The target is dihydroneopterin aldolase from Leeia.

Target sequence: MRKLFFRNLRLMASIGFYQHERLRRQTVHINLEVELDDQRLPADDVQYSLDYDYLRDGVVALVKSRHFNLQESLVESIVDLCFTRPEVHAVCVSSAKLEAYSDVEAVGVEIRTSRAEWQGGA

Starting binder sequence: QKLSSKAEGIFAAMVVTFREFVKNGLSEKEAKENMKILLAELQKIGKNKDFESIYNNFVKLAKEAKKDGGKKLDESLAKFRKAFEKEIFKQ

Modelled complex:
């Protein structure tokens, strides 16, 4: 098994149920892992590199594209984005609000799913 | 020719919008609004190109895919990818 991961990708998101949350973006941390085919690379060559730039750029574009009322919805959309690549077999994605409570470091949602579960839950 | 990582990422977000619309996760109005924002991001890297054709192909293909209940979703997305690439690589 080979994983590609982002730890604490910091984004300004339009997220939350309340109107003041629609008017201002807030900081969220995105954590994601994608499980890939466990194949040894043929050579140390950029053509075999795992492309994580597209994944970051896709998440950024997705977060810019709309308001999300729920962290669950944001996380579900990021899961769908990860599965746009056929080599992704499983994912674990979370979103955490850092500004919701003064006495809580972060509050969020995490979804862990396989491609089979994702396809079956369509 | 090969898409940049930025264009690939924006296209991946367009695919998510396409799927969410076909599967009733977004209304037609919401899907169209999302696509306009994603096209604005694409225009930043395409520098003053007009991507109206990409928008029109999204609307046509996504509505067709929704009409058949999403049974040919992958085929519809492949057609959308080809339309997207055609406009990106156009002079």

All structures described here are models, and every effect on binding is predicted from them rather than measured.

## Variant 1

The R19->M/L38->E/E41->T variant is expected to bind the target far less tightly than the starting design, which remains the working design. Binder R19 lies against target W118, whereas M19 rests on target D80. On the second helix, E38 keeps the leucine's contact with target S65 but loses A61, and T41 gives up the salt bridge to target K64. The binder also shifts position. Lost nonpolar packing and lost charge pairing may both contribute.

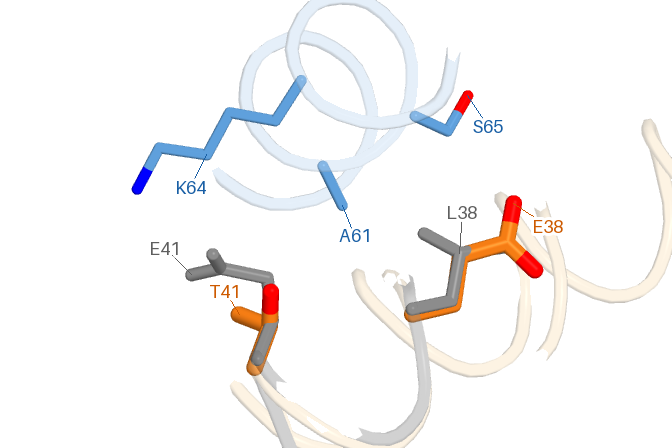
L38->E and E41->T near target A61, K64 and S65, with old side chains in gray, new ones in orange and target residues in blue. In every panel, a dashed line is a polar contact in that particular model; the description keeps to bonds found in a majority of the models.

## Variant 2

For K6->L/A13->M/E20->A, the prediction is a large loss in affinity. The variant has no reliable bound arrangement, so only the old contacts offer clues. Binder K6 touches target D57, A13 sits against target A61 and L62, and E20 forms a salt bridge with target R66 and a hydrogen bond to S77. Methionine may crowd a site suited to a methyl group, and alanine cannot replace the glutamate's polar interactions.

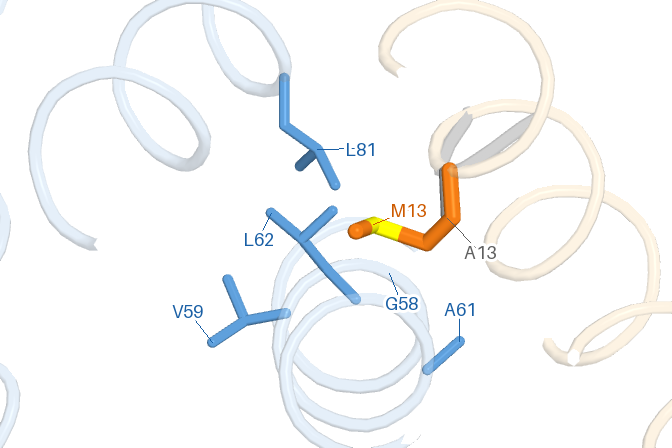
A13->M, laid onto the earlier design's pose, near target G58, A61, L62 and L81.

## Variant 3

Were S5->Y/I10->F/V16->N adopted, the target would be expected to be held much more weakly. No dependable complex emerges. In the working design, S5 meets target D53, I10 grazes target A61, and V16 nestles among target L62, S77, D80 and L81. A polar amide is plausibly a poor partner for those leucines, although the added aromatic bulk could also be responsible.

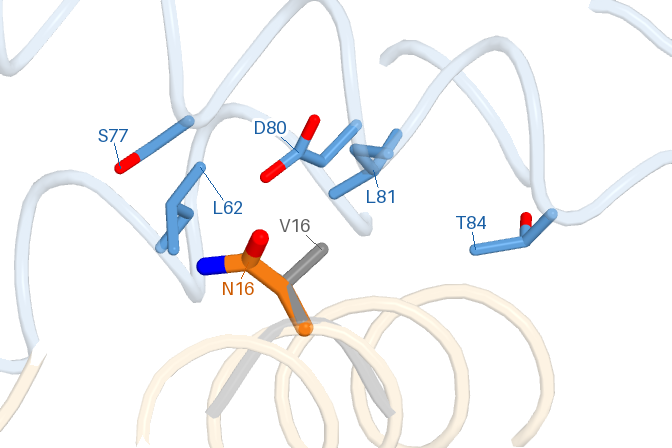
V16->N, laid onto the earlier design's pose, near target L62, S77, D80, L81 and T84.

## Variant 4

Tested alone, K6->L leaves predicted binding essentially unmoved and is not retained. Leucine still lies against target D57, with a backbone hydrogen bond to it as well. The lysine's charge therefore seems dispensable, which points to A13->M, E20->A or both as the likely problem in variant 2.

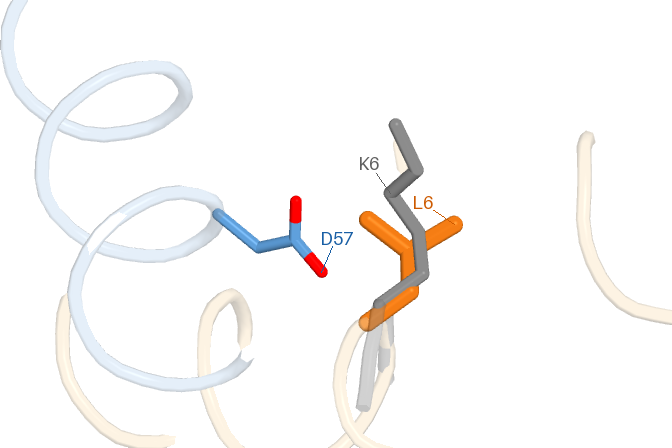
K6->L beside target D57.

## Variant 5

After S5->D/A13->L/R19->Y, the binder is predicted to hold the target far more loosely than the working design does. Its placement becomes uncertain. Aspartate would bring a negative charge beside target D53, leucine would enlarge the side chain facing target A61 and L62, and tyrosine would replace the arginine on target W118. Crowding at position 13 would agree with variant 2, but neither variant isolates it.

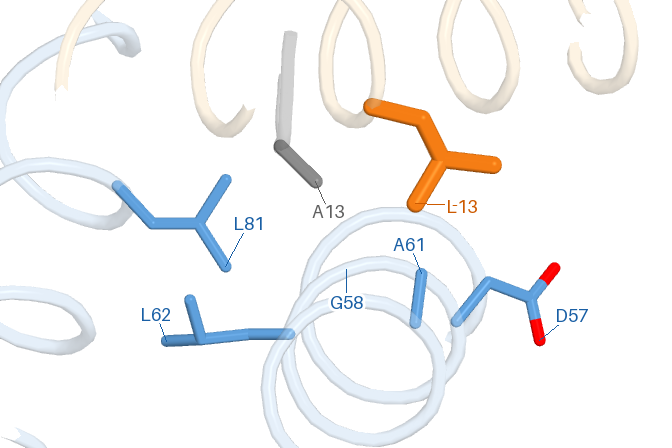
A13->L near target D57, G58, A61, L62 and L81.

## Variant 6

The G46->A variant should, by prediction, bind about as well as the working design, and it is set aside. This binder loop position makes no lasting target contact as either residue, so the added methyl group has no evident partner.

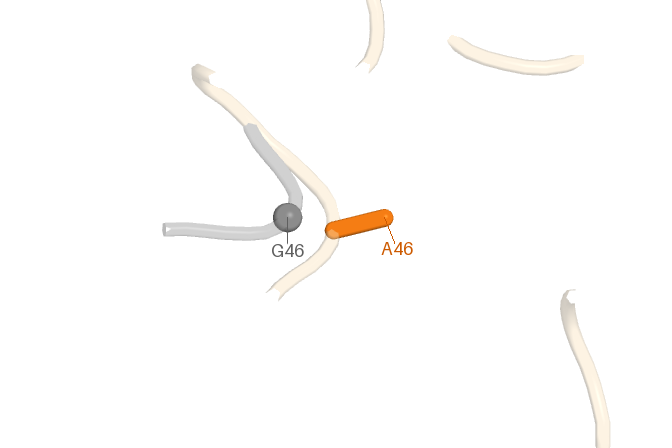
G46->A, with no target residue close enough to be drawn.

## Variant 7

For N34->Y, the prediction is a gain in affinity, and this variant becomes the working design. Both side chains lie against target R66 from the binder's second helix, but an aromatic ring offers a broader surface for arginine and can interact favorably with its positive charge. Binder T17 also gains a hydrogen bond to R66, while binder L26 loses contact with it. The benefit belongs to this single change, and may arise from the ring itself or from the rearranged contacts around R66.

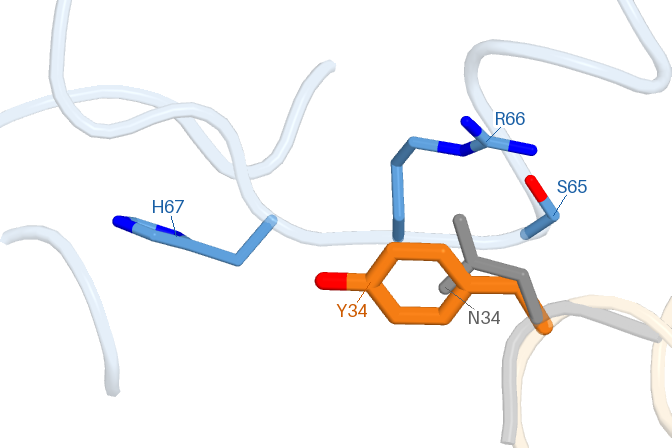
N34->Y near target S65, R66 and H67.

## Variant 8

Should G9->R/V16->I/I37->L be adopted, the modeled hold on the target would be far weaker. The binder finds no well-defined position. Its G9 lightly brushes target Y54, D57 and G58, where a long arginine may not fit. Isoleucine adds a carbon to V16, which faces target L62 and L81, and leucine reshapes the side chain touching target S65. These last two changes are conservative, but their effects cannot be separated from the arginine's.

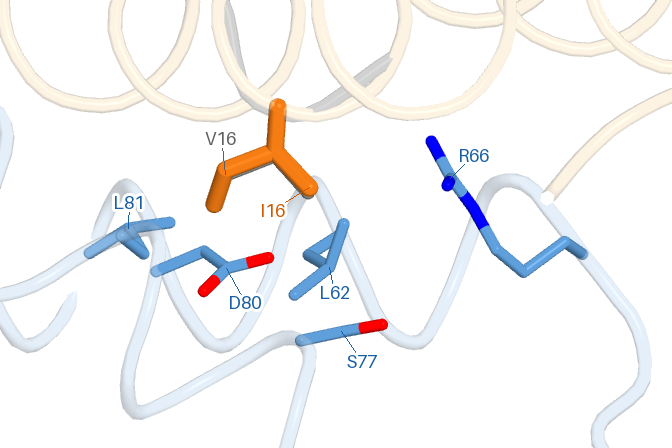
V16->I, laid onto the earlier design's pose, near target L62, R66, S77, D80 and L81.

## Variant 9

G9->Q/A12->G/L38->Q greatly impairs predicted binding, leaving no trustworthy model of the complex. Glycine removes the methyl group that binder A12 places against target L81 and T84, and it tends to destabilize helices. Glutamine makes position 38 polar where leucine meets target A61 and S65. Position 9 again grows, consistent with limited room there.

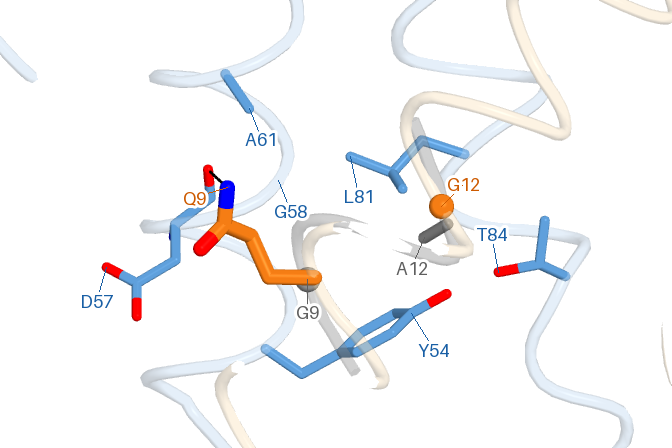
G9->Q and A12->G near target Y54, D57, G58, A61, L81 and T84.

## Variant 10

After Q43->K, the binder is expected to hold the target about as tightly as the working design does, so Q43 stays. Neither residue at this second-helix position engages the target consistently, and the new charge finds nothing there to pair with.

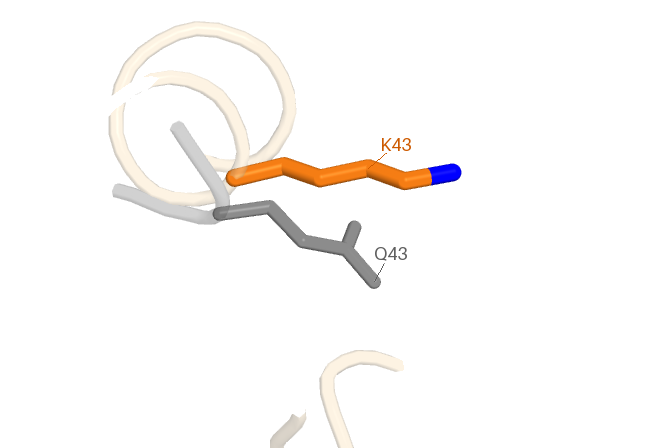
Q43->K, with no target residue close enough to be drawn.

## Variant 11

The F18->M variant is predicted to bind as well as the working design and is not carried forward. Position 18 lies on the first helix but has no persistent target contact with either side chain. Elsewhere, binder K6 gains a backbone hydrogen bond to target D57, and binder E20 approaches the similarly charged target D80, without appreciable net effect.

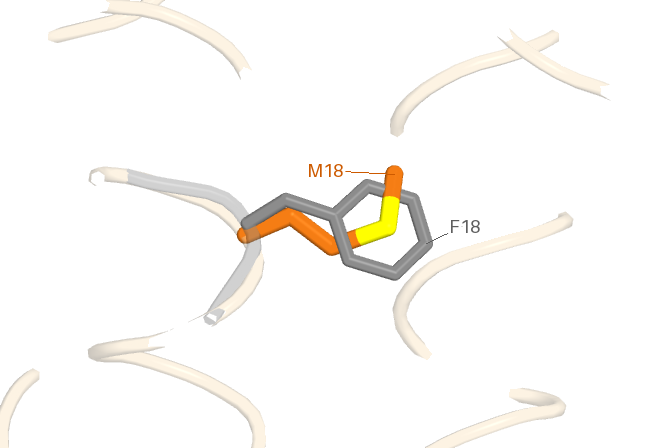
F18->M, with no target residue close enough to be drawn.

## Variant 12

For V15->L/V16->F/L38->M, the models indicate a steep fall in affinity. They do not settle on a bound arrangement. Binder V15 normally rests on target T84, V16 on the patch around target L62 and L81, and L38 on target A61 and S65. All the replacements are nonpolar, so shape is a likelier cause than polarity. Phenylalanine in particular may overfill the valine's site.

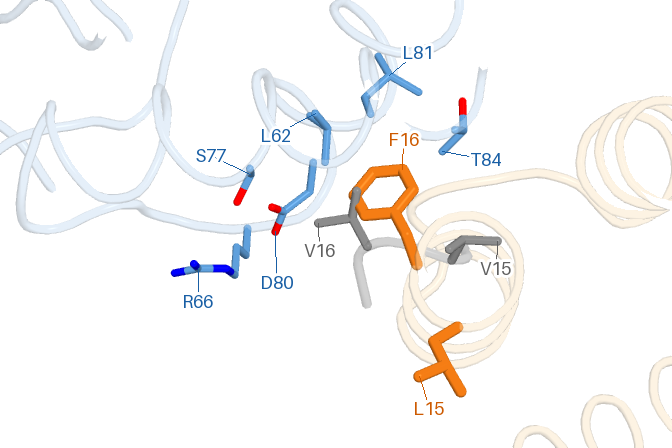
V16->F and V15->L near target L62, R66, S77, D80, L81 and T84.

## Variant 13

With A12->L/V15->I/E20->A adopted, the target would be held much more weakly, according to the models. The binder cannot be placed with confidence. Larger side chains at positions 12 and 15 may crowd target L81 and T84, while alanine again removes binder E20's links to target R66 and S77. Either could account for the result.

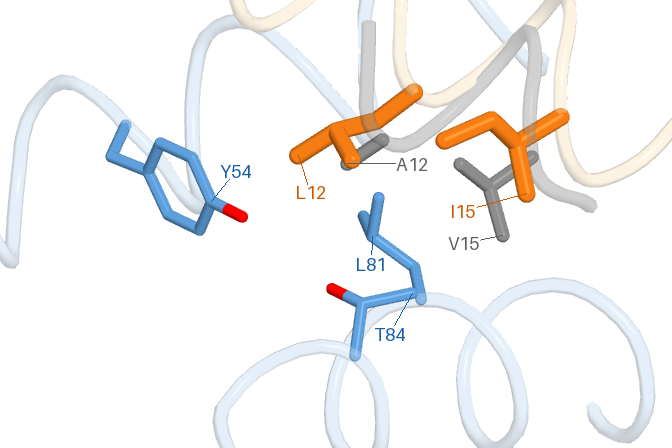
A12->L and V15->I near target Y54, L81 and T84.

## Variant 14

F11->L/N24->K/I37->N improves predicted binding, and all three changes join Y34 in the working design. In the binder's loop, N24 has no stable target partner, whereas K24 forms a salt bridge with target D80. N37 preserves the isoleucine's contact with target S65 and adds a hydrogen bond to that residue's backbone. Position 11 remains out of steady contact.

Elsewhere, binder K6 gains its backbone hydrogen bond to target D57, and binder E8 settles against target Y54, though near the like charge of D51. Binder A12 loses target T84, and V16 loses target L62. The new polar interactions at positions 24 and 37 are a plausible source of the gain, but no change is tested separately.

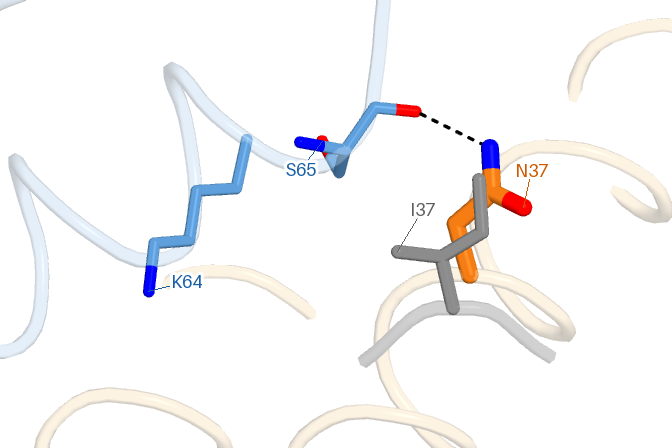
I37->N near target K64 and S65.

## Variant 15

After R19->E/K24->M/E41->A, the binder's predicted grip is far looser than that of the working design. No credible bound position remains. The changes remove the side chains that form salt bridges with target D80 and K64, and put glutamate in place of the arginine on target W118. Together they suggest that charge complementarity matters along these edges.

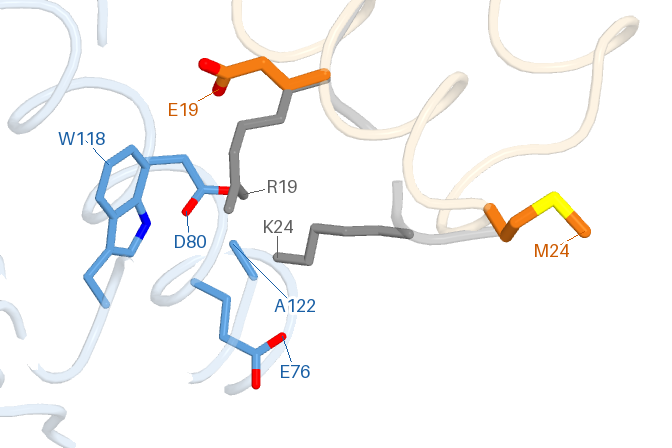
R19->E and K24->M, laid onto the earlier design's pose, near target E76, D80, W118 and A122.

## Variant 16

The R19->F/E20->Q/L38->V variant is expected to bind less tightly than the working design. The binder shifts, and none of the new side chains keeps a steady contact. F19 leaves target W118, Q20 loses target R66 and S77, and the shorter V38 loses target A61 and S65. Binder S5 and K6 also lose their hydrogen bonds to target D57. Relief of the like-charge pairings of binder E20 with target D80 and binder E8 with target D51 apparently does not compensate.

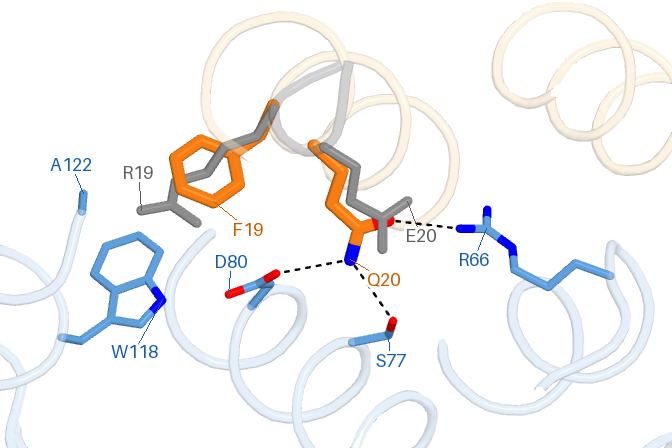
R19->F and E20->Q near target R66, S77, D80, W118 and A122.

## Variant 17

For T17->S, the prediction is no real difference in affinity, and T17 is kept. Serine preserves the hydrogen bond to target R66, suggesting that the threonine's methyl group adds little. Binder E8 is no longer close to target D51, with no apparent benefit.

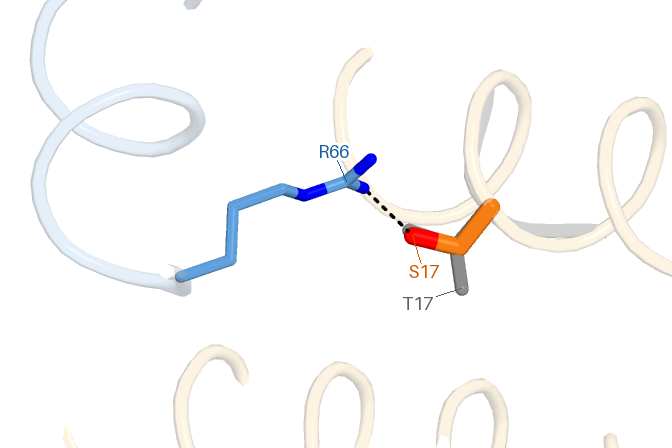
T17->S beside target R66.

## What the target favors

The best design is variant 14, which carries F11->L/N24->K/N34->Y/I37->N. It is predicted to bind far better than the starting design, and its interface is modeled with confidence.

Final binder sequence: QKLSSKAEGILAAMVVTFREFVKKGLSEKEAKEYMKNLLAELQKIGKNKDFESIYNNFVKLAKEAKKDGGKKLDESLAKFRKAFEKEIFKQ

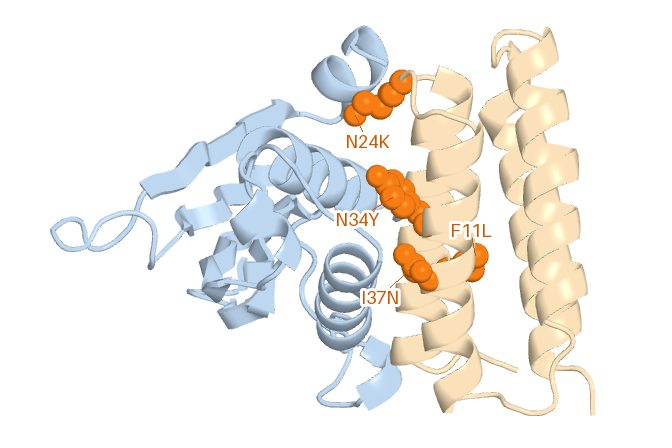
The final complex, with the target in pale blue, the binder in pale orange and side chains that differ from the start as orange spheres.

The predictions favor a first helix with compact side chains facing the target: G9, A12 against target L81, A13 against A61 and L62, V15 against T84, and V16 against S77, D80 and L81. On the second helix, they favor keeping L38 against target A61 and S65.

Around this center, the models favor complementary partners for the target's charged and polar groups. Target R66 takes a tyrosine at binder position 34, the only gain traced to a single change, along with a glutamate at 20 and a hydroxyl at 17. The best design also pairs binder K24 with target D80, E41 with target K64 and E8 with target R85. Its N37 bonds to the backbone of target S65, its S5 to target D57, and its R19 rests on target W118.

The predictions argue against enlarging the compact central residues, trimming A12, making positions 16 or 38 polar, or replacing R19, E20 and E41. These cautions all come from combined changes, so individual responsibility remains uncertain. The single changes tried at positions 6, 17, 18, 43 and 46 are tolerated but offer no predicted gain.